Q: The target is small ubiquitin-related modifier (SUMO): MGDDNAPKEKNNEPINLTVHGQDGSVIHFKIKRTTPFKKLMNAYCQRLGLTLSNVRFTCDGEHVQYEDTPESLDLHDNDTIEVFQTQTGGI

The starting nanobody, numbered sequentially along its chain, is: QLQLVESGGGLVQAGGSLRLSCTASGSLTGAGWFRQGPGKEREFVAYINLVGGSTYYADSVKGRFTISRDNAKNTLYLQMNSLKSEDTAVYYCAADDADRGDTDMVWGKGTRVTVSS

Computed backbone of the complex, before any changes:
């Protein structure tokens, strides 16, 4: 069995991420490194009464995709995610 | 397992005030109040980031409602002033468990607020 030859680290310990909105909002999340960012994006919107389709999430200026994880983006404890409103009508 | 117990709901006349309480059994990183009016979906009311103390409000309650906390009692408050009939709802406390590594909130059972004219 190949799984025994590629040991998985038991590092499922959550990391802290800070999500910063352009409106000055700051929400702290503690999530596993394997948690899909779709869950974080929905959770951020739920806490602030936002609609997911009206916002865009970035890390270091790069668009964060639904299937990304802290692990796939090589994020570390206390890293920051930025949230921007999608420009749909005001400009 | 984190538990949340709301209290303070009741009947109040329009223009009146009411304070809701939510006592938590564990450590929180954030908490908020949500409400569900008759025939409506649950909606955001207020949220507090318990790490930094920042507060956020739905537009419909800004200037009338204040979220706050008492760390010694592990209790979250919602002060509701200048109440209107449209504030009638079941109010739910929800919180982010400091000891869980997931994105789900823990929810209380809710407390009913009825605003009469």
């Amino acid at each position: 069995m190949g799984d025994d030859n590629a040991p998985k680290e038991k590092n499922n310990e959550p990391i802290n991420l800070t999500v910063h909105g352009q409106d000055g909002s700051v929400i702290h999340f503690k999530i596993k490194r394997t948690t899909p960012f779709k869950k974080l994006m929905n959770a951020y919107c739920q806490r602030l009464g936002l609609t997911l389709s009206n916002v865009r999430f970035t890390c270091d200026g790069e668009h964060v995709q639904y299937e990304d994880t802290p692990e796939s983006l090589d994020l570390h404890d206390n890293d920051t995610i930025e949230v921007f409103q999608t420009q749909t009508g005001g400009i | 397992q984190l538990q949340l117990v709301e209290s303070g709901g009741g009947l109040v006349q329009a223009g009146g005030s009411l304070r809701l309480s939510c006592t938590a059994s564990g450590s929180l990183t954030g908490a908020g109040w949500f409400r569900q009016g008759p025939g409506k979906e649950r909606e955001f009311v207020a949220y507090i980031n318990l790490v930094g103390g920042s507060t956020y409000y739905a537009d419909s309650v800004k200037g009338r409602f204040t979220i706050s906390r008492d760390n010694a009692k592990n209790t979250l408050y919602l002060q509701m002033n200048s109440l209107k009939s449209e504030d009638t709802a079941v109010y739910y406390c929800a919180a982010d468990d400091a000891d869980r590594g997931d994105t789900d909130m823990v929810w209380g059972k809710g407390t009913r607020v009825t605003v009469s004219s």

A: All structures and binding outcomes here are computed, not measured.

Q: What happens in the first trial, with binder mutations Y56V and M105E?

A: Predicted affinity is far lower. Originally, Y56 rests against target S25 and L48 and hydrogen-bonds to the V26 backbone, while binder M105 lies along target Q46 and R47. The variant has no reliable pose, so neither mutation can be singled out.

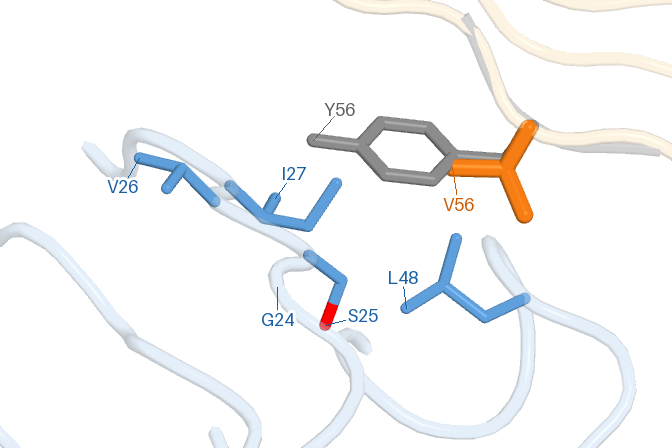
Y56V overlaid on the earlier pose, with the old side chain gray, the new orange, and target residues including S25, V26 and L48 blue. Each close-up shows one of several predicted models, with close polar atoms joined by dashes; some don't hold up in repeat predictions, and the text doesn't count them.

Q: What about Y47E with M105H?

A: The calculation strongly disfavors them. Binder Y47 normally contacts target I27 and R47. Replacing both that ring and the methionine may cost nonpolar packing, but the new contacts are uncertain.

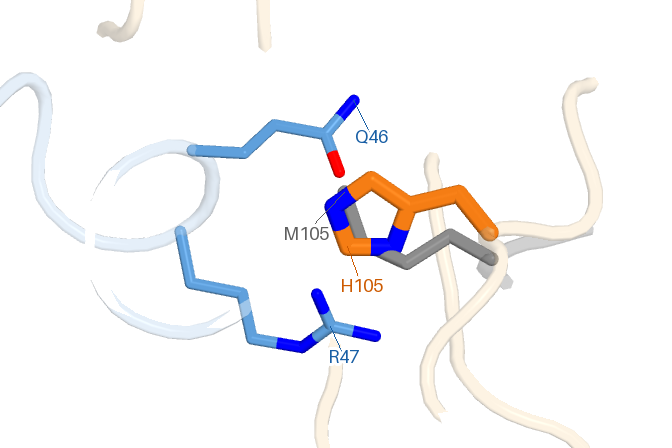
M105H overlaid on the earlier pose, beside target Q46 and R47.

Q: And Y56F with D102R?

A: This variant is predicted to bind far worse, and cannot be placed confidently. Binder D102 originally pairs backbone to backbone with target K30, where arginine might meet charge repulsion. Y56F also removes a hydroxyl, so the cause stays open.

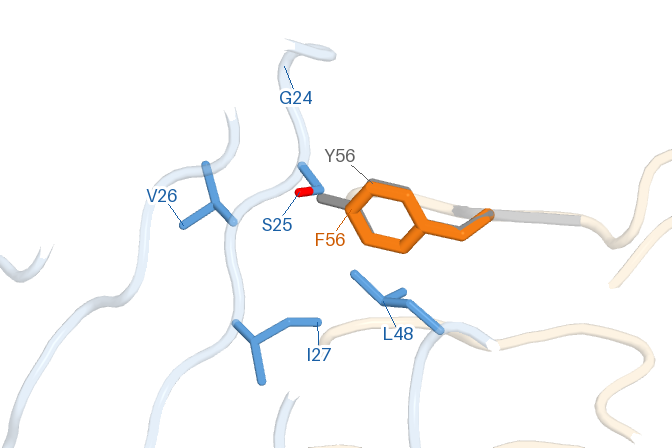
Y56F overlaid on the earlier pose, near target S25, V26 and L48.

Q: How do Y47E and D104K fare?

A: By the model, binding is much less likely. Binder D104 only grazes target R47, which the Y47 ring also contacts. Losing the ring or putting lysine near arginine could hurt, though no dependable pose shows which.

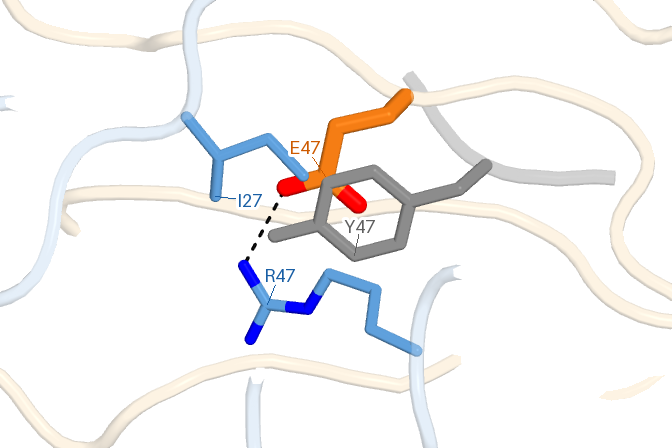
Y47E beside target I27 and R47.

Q: What if Y47H accompanies Y56M?

A: Predicted affinity is again far lower, with no trustworthy pose. Between them, the two tyrosines cover target I27, R47 and L48, and their replacements may fit that patch poorly.

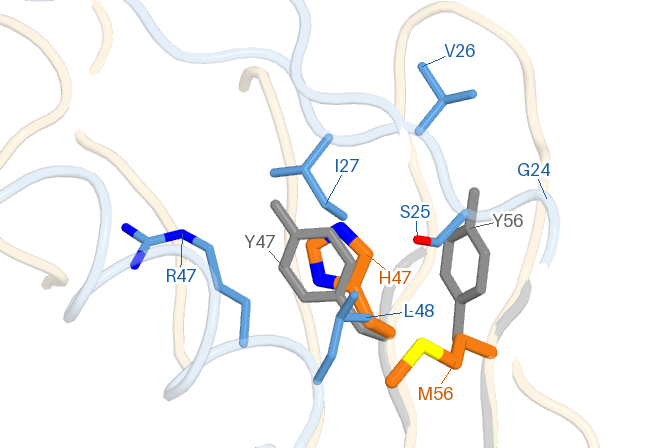
Y56M and Y47H overlaid on the earlier pose, near target I27, R47 and L48.

Q: What do D96Q and T103D do?

A: They are heavily disfavored by the calculation. Glutamine cannot keep D96's salt bridge to target R47, and aspartate puts charge where T103 meets target K39 and A43. Either could matter, but the variant's placement is unresolved.

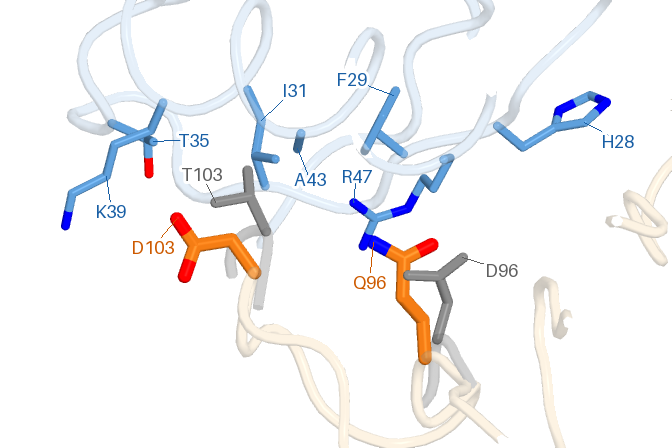
T103D and D96Q overlaid on the earlier pose, near target K39, A43 and R47.

Q: And N49W with D96T?

A: The pair is predicted to bind much worse, so the start remains the working design. Binder N49 hydrogen-bonds to the target's V26 backbone, where tryptophan may be too bulky, and D96T removes the charge facing target R47. Without a credible pose, both explanations are tentative.

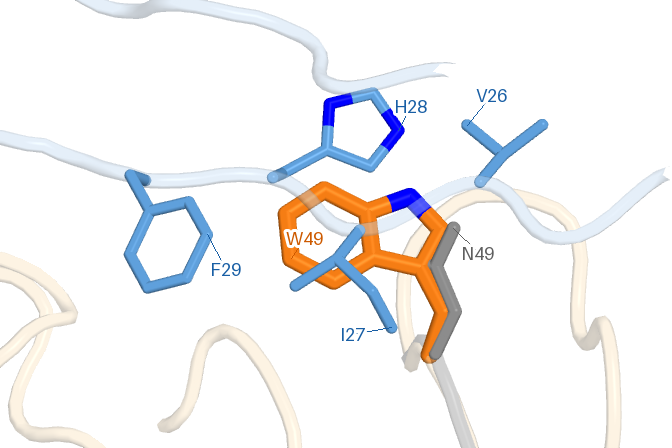
N49W overlaid on the earlier pose, along target V26, I27 and H28.

Q: What comes of T29I and N49D?

A: Predicted affinity is far higher, and both enter the working design. Where T29 only brushes target H28, I29 packs against H28 and K30. Binder D49 trades the bond to target V26 for hydrogen bonds to H28's backbone and side chain, and contacts I27. A firmer hold on this strand plausibly explains the gain. Binder Y56 also reaches target I27, and binder G101 makes a backbone hydrogen bond with target K32.

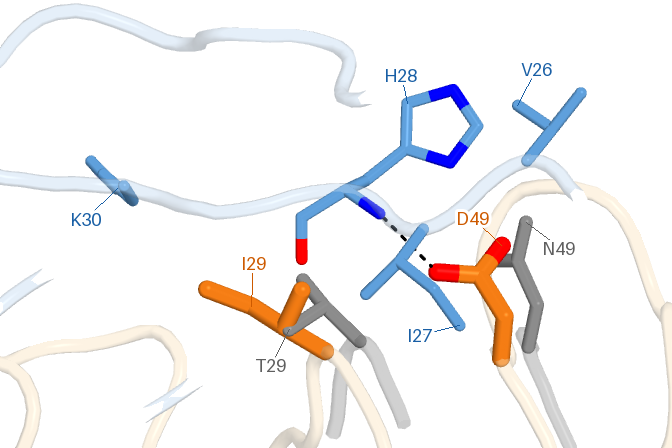
N49D and T29I beside target V26, I27, H28 and K30.

Q: From there, what about I29S and G101L?

A: Predicted affinity is about the same, and the working design stays. Serine gives up I29's contacts with target H28 and K30, while L101 replaces glycine's backbone bond with packing against target P14, K30 and K32. Losses and gains may cancel.

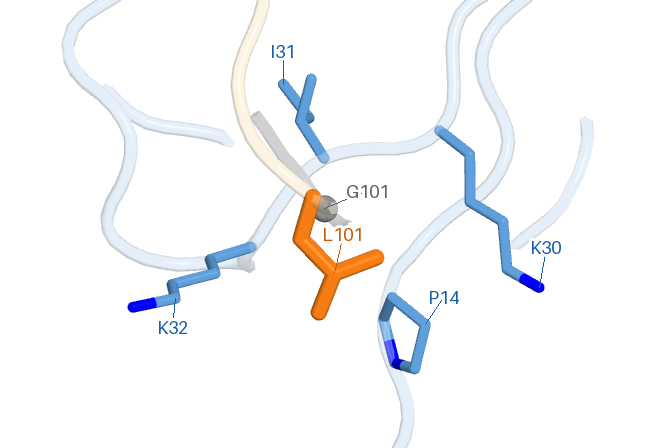
G101L among target P14, K30, I31 and K32.

Q: How about T103L and M105L?

A: The modelled interface improves, and both are kept. L103 retains threonine's contacts with target K39 and A43 and its backbone bond to R47, adding F29, I31 and L40. It appears to fill a hydrophobic groove between strand and helix, though its effect is not isolated. Binder L105 lies against target Q46 and R47, as methionine does. Target K39 also gains a backbone hydrogen bond from binder D102 and a salt bridge with binder D104.

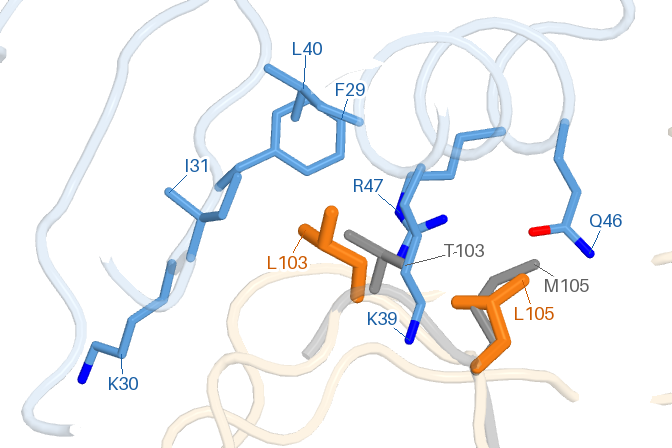
T103L and M105L with target F29, I31, K39, L40, Q46 and R47.

Q: What follows from Y56A and G101S?

A: This variant is predicted to bind better and becomes the working design. A56 loses the tyrosine's contacts apart from a glancing one with target L48, but neighbors seem to compensate. Binder S54 now meets target S25 and bonds to the V26 backbone, and binder Y47 reaches target L48. Meanwhile, S101 exchanges glycine's bond to target K32 for packing against P14, K30 and I31.

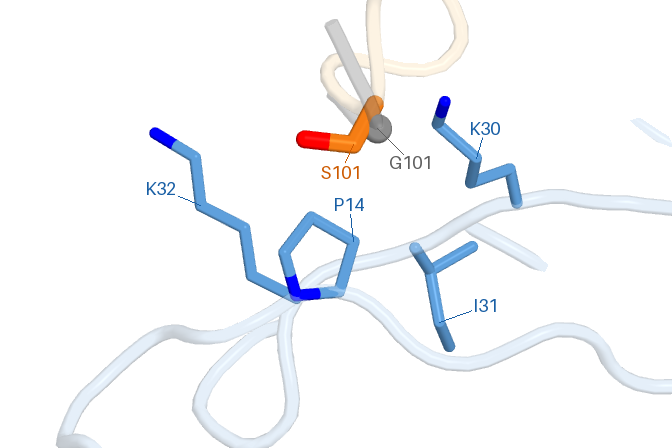
G101S beside target P14, K30, I31 and K32.

Q: And I29E with D96Q?

A: The calculation disfavors them. Binder position 29 moves from target H28 to F29, and D96's salt bridge with target R47 becomes a hydrogen bond from a neutral amide. Lost packing, lost charge pairing or both may be responsible.

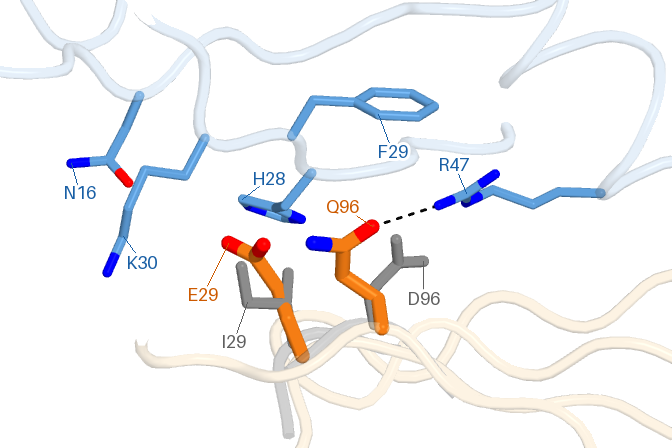
I29E and D96Q near target H28, F29 and R47.

Q: What is the effect of S101P and L103T?

A: The modelled interface deteriorates sharply. T103 keeps only target A43 and the backbone bond to R47, probably leaving the groove underfilled. P101 touches target K32 instead of K30 and may constrain the loop. Binder D102 loses its bond to target K39, although binder F34 picks up target Q46.

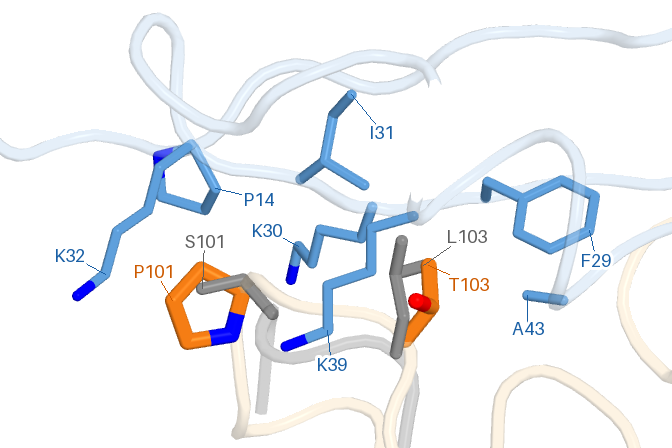
L103T and S101P near target P14, F29, I31, K32 and A43.

Q: What about S101M and L103K at those positions?

A: Binding is far less likely, by the model, and the pose shifts. K103 retains just the backbone bond to target R47, perhaps because its charge is costly to bury, while M101 takes over target F29, K39 and L40. Binder I29 leaves target H28, and binder A98 and D102 lose their backbone bonds to target K30 and K39.

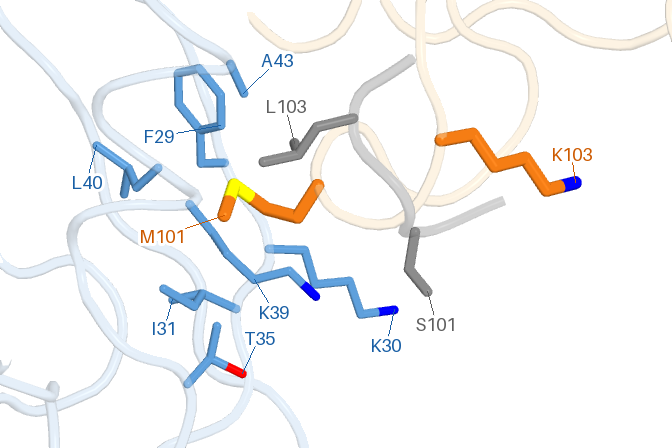
S101M and L103K near target F29, K39 and L40, with the old binder overlaid on the new pose.

Q: How does reverting with D49N and L105M turn out?

A: Predicted affinity is lower. N49 returns to target V26, giving up both hydrogen bonds to H28, and binder Y47 and S54 lose their packing against target L48 and S25. M105 keeps leucine's partners, which suggests position 49 matters more here.

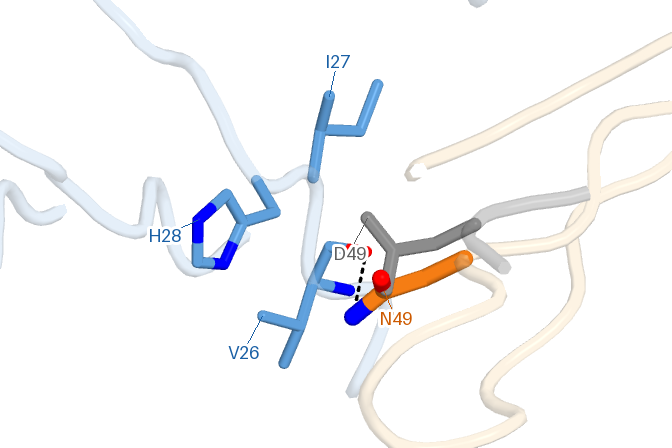
D49N beside target V26, I27 and H28.

Q: And D99Y with L105E?

A: They are predicted to bind far worse. D99 only skims target K30, and tyrosine finds no lasting partner. E105 gains a salt bridge to target R47 but loses Q46. Binder S101 leaves target P14 and I31, while binder D102 gains bonds to target K32 and T35. The added polar contacts apparently fail to repay the lost packing.

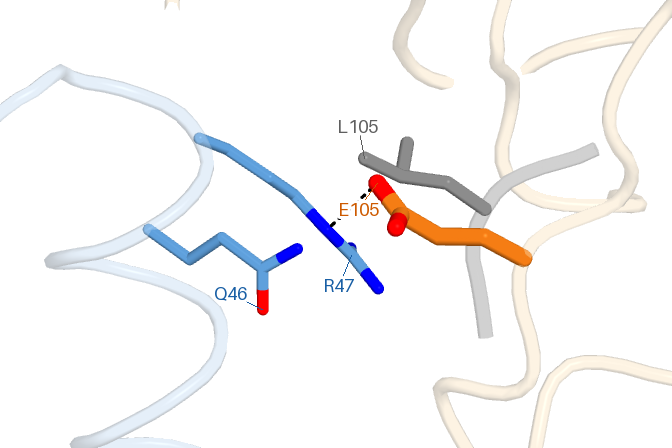
L105E beside target Q46 and R47.

Q: Which design ranks highest overall?

A: The working design carrying T29I, N49D, Y56A, G101S, T103L and M105L, predicted to bind far better than the start: QLQLVESGGGLVQAGGSLRLSCTASGSLIGAGWFRQGPGKEREFVAYIDLVGGSTAYADSVKGRFTISRDNAKNTLYLQMNSLKSEDTAVYYCAADDADRSDLDLVWGKGTRVTVSS

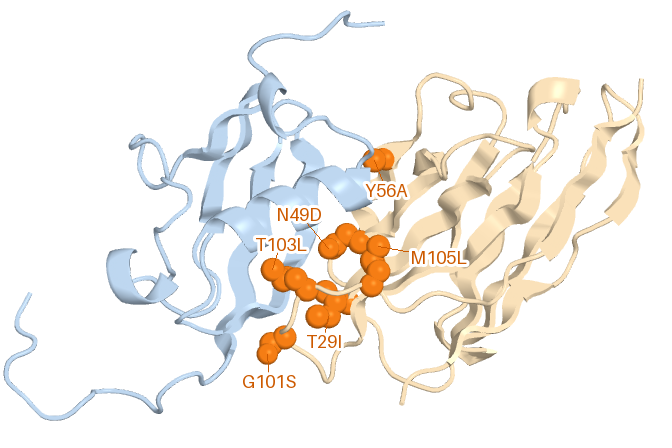
The final complex, with the target pale blue, the binder pale orange and side chains differing from the start as orange spheres.

Q: What does this target want from a binder?

A: The predictions favor leucine at binder position 103, in the groove lined by target F29, I31, L40 and A43. Around target H28, they favor a hydrogen-bonding aspartate at binder 49 and a nonpolar isoleucine at 29. Target R47 is best served by a salt bridge from binder D96, with aromatic or aliphatic packing from binder F44, Y47 and L105. Small residues can suit binder 56 and 101, with S54 bonding to the target's V26 backbone.

The calculation disfavors variants with a short polar or charged residue at 103, glutamate or histidine at 105, or the loss of binder Y47, D49 or D96. Because every trial pairs mutations, these preferences for single positions remain inferences.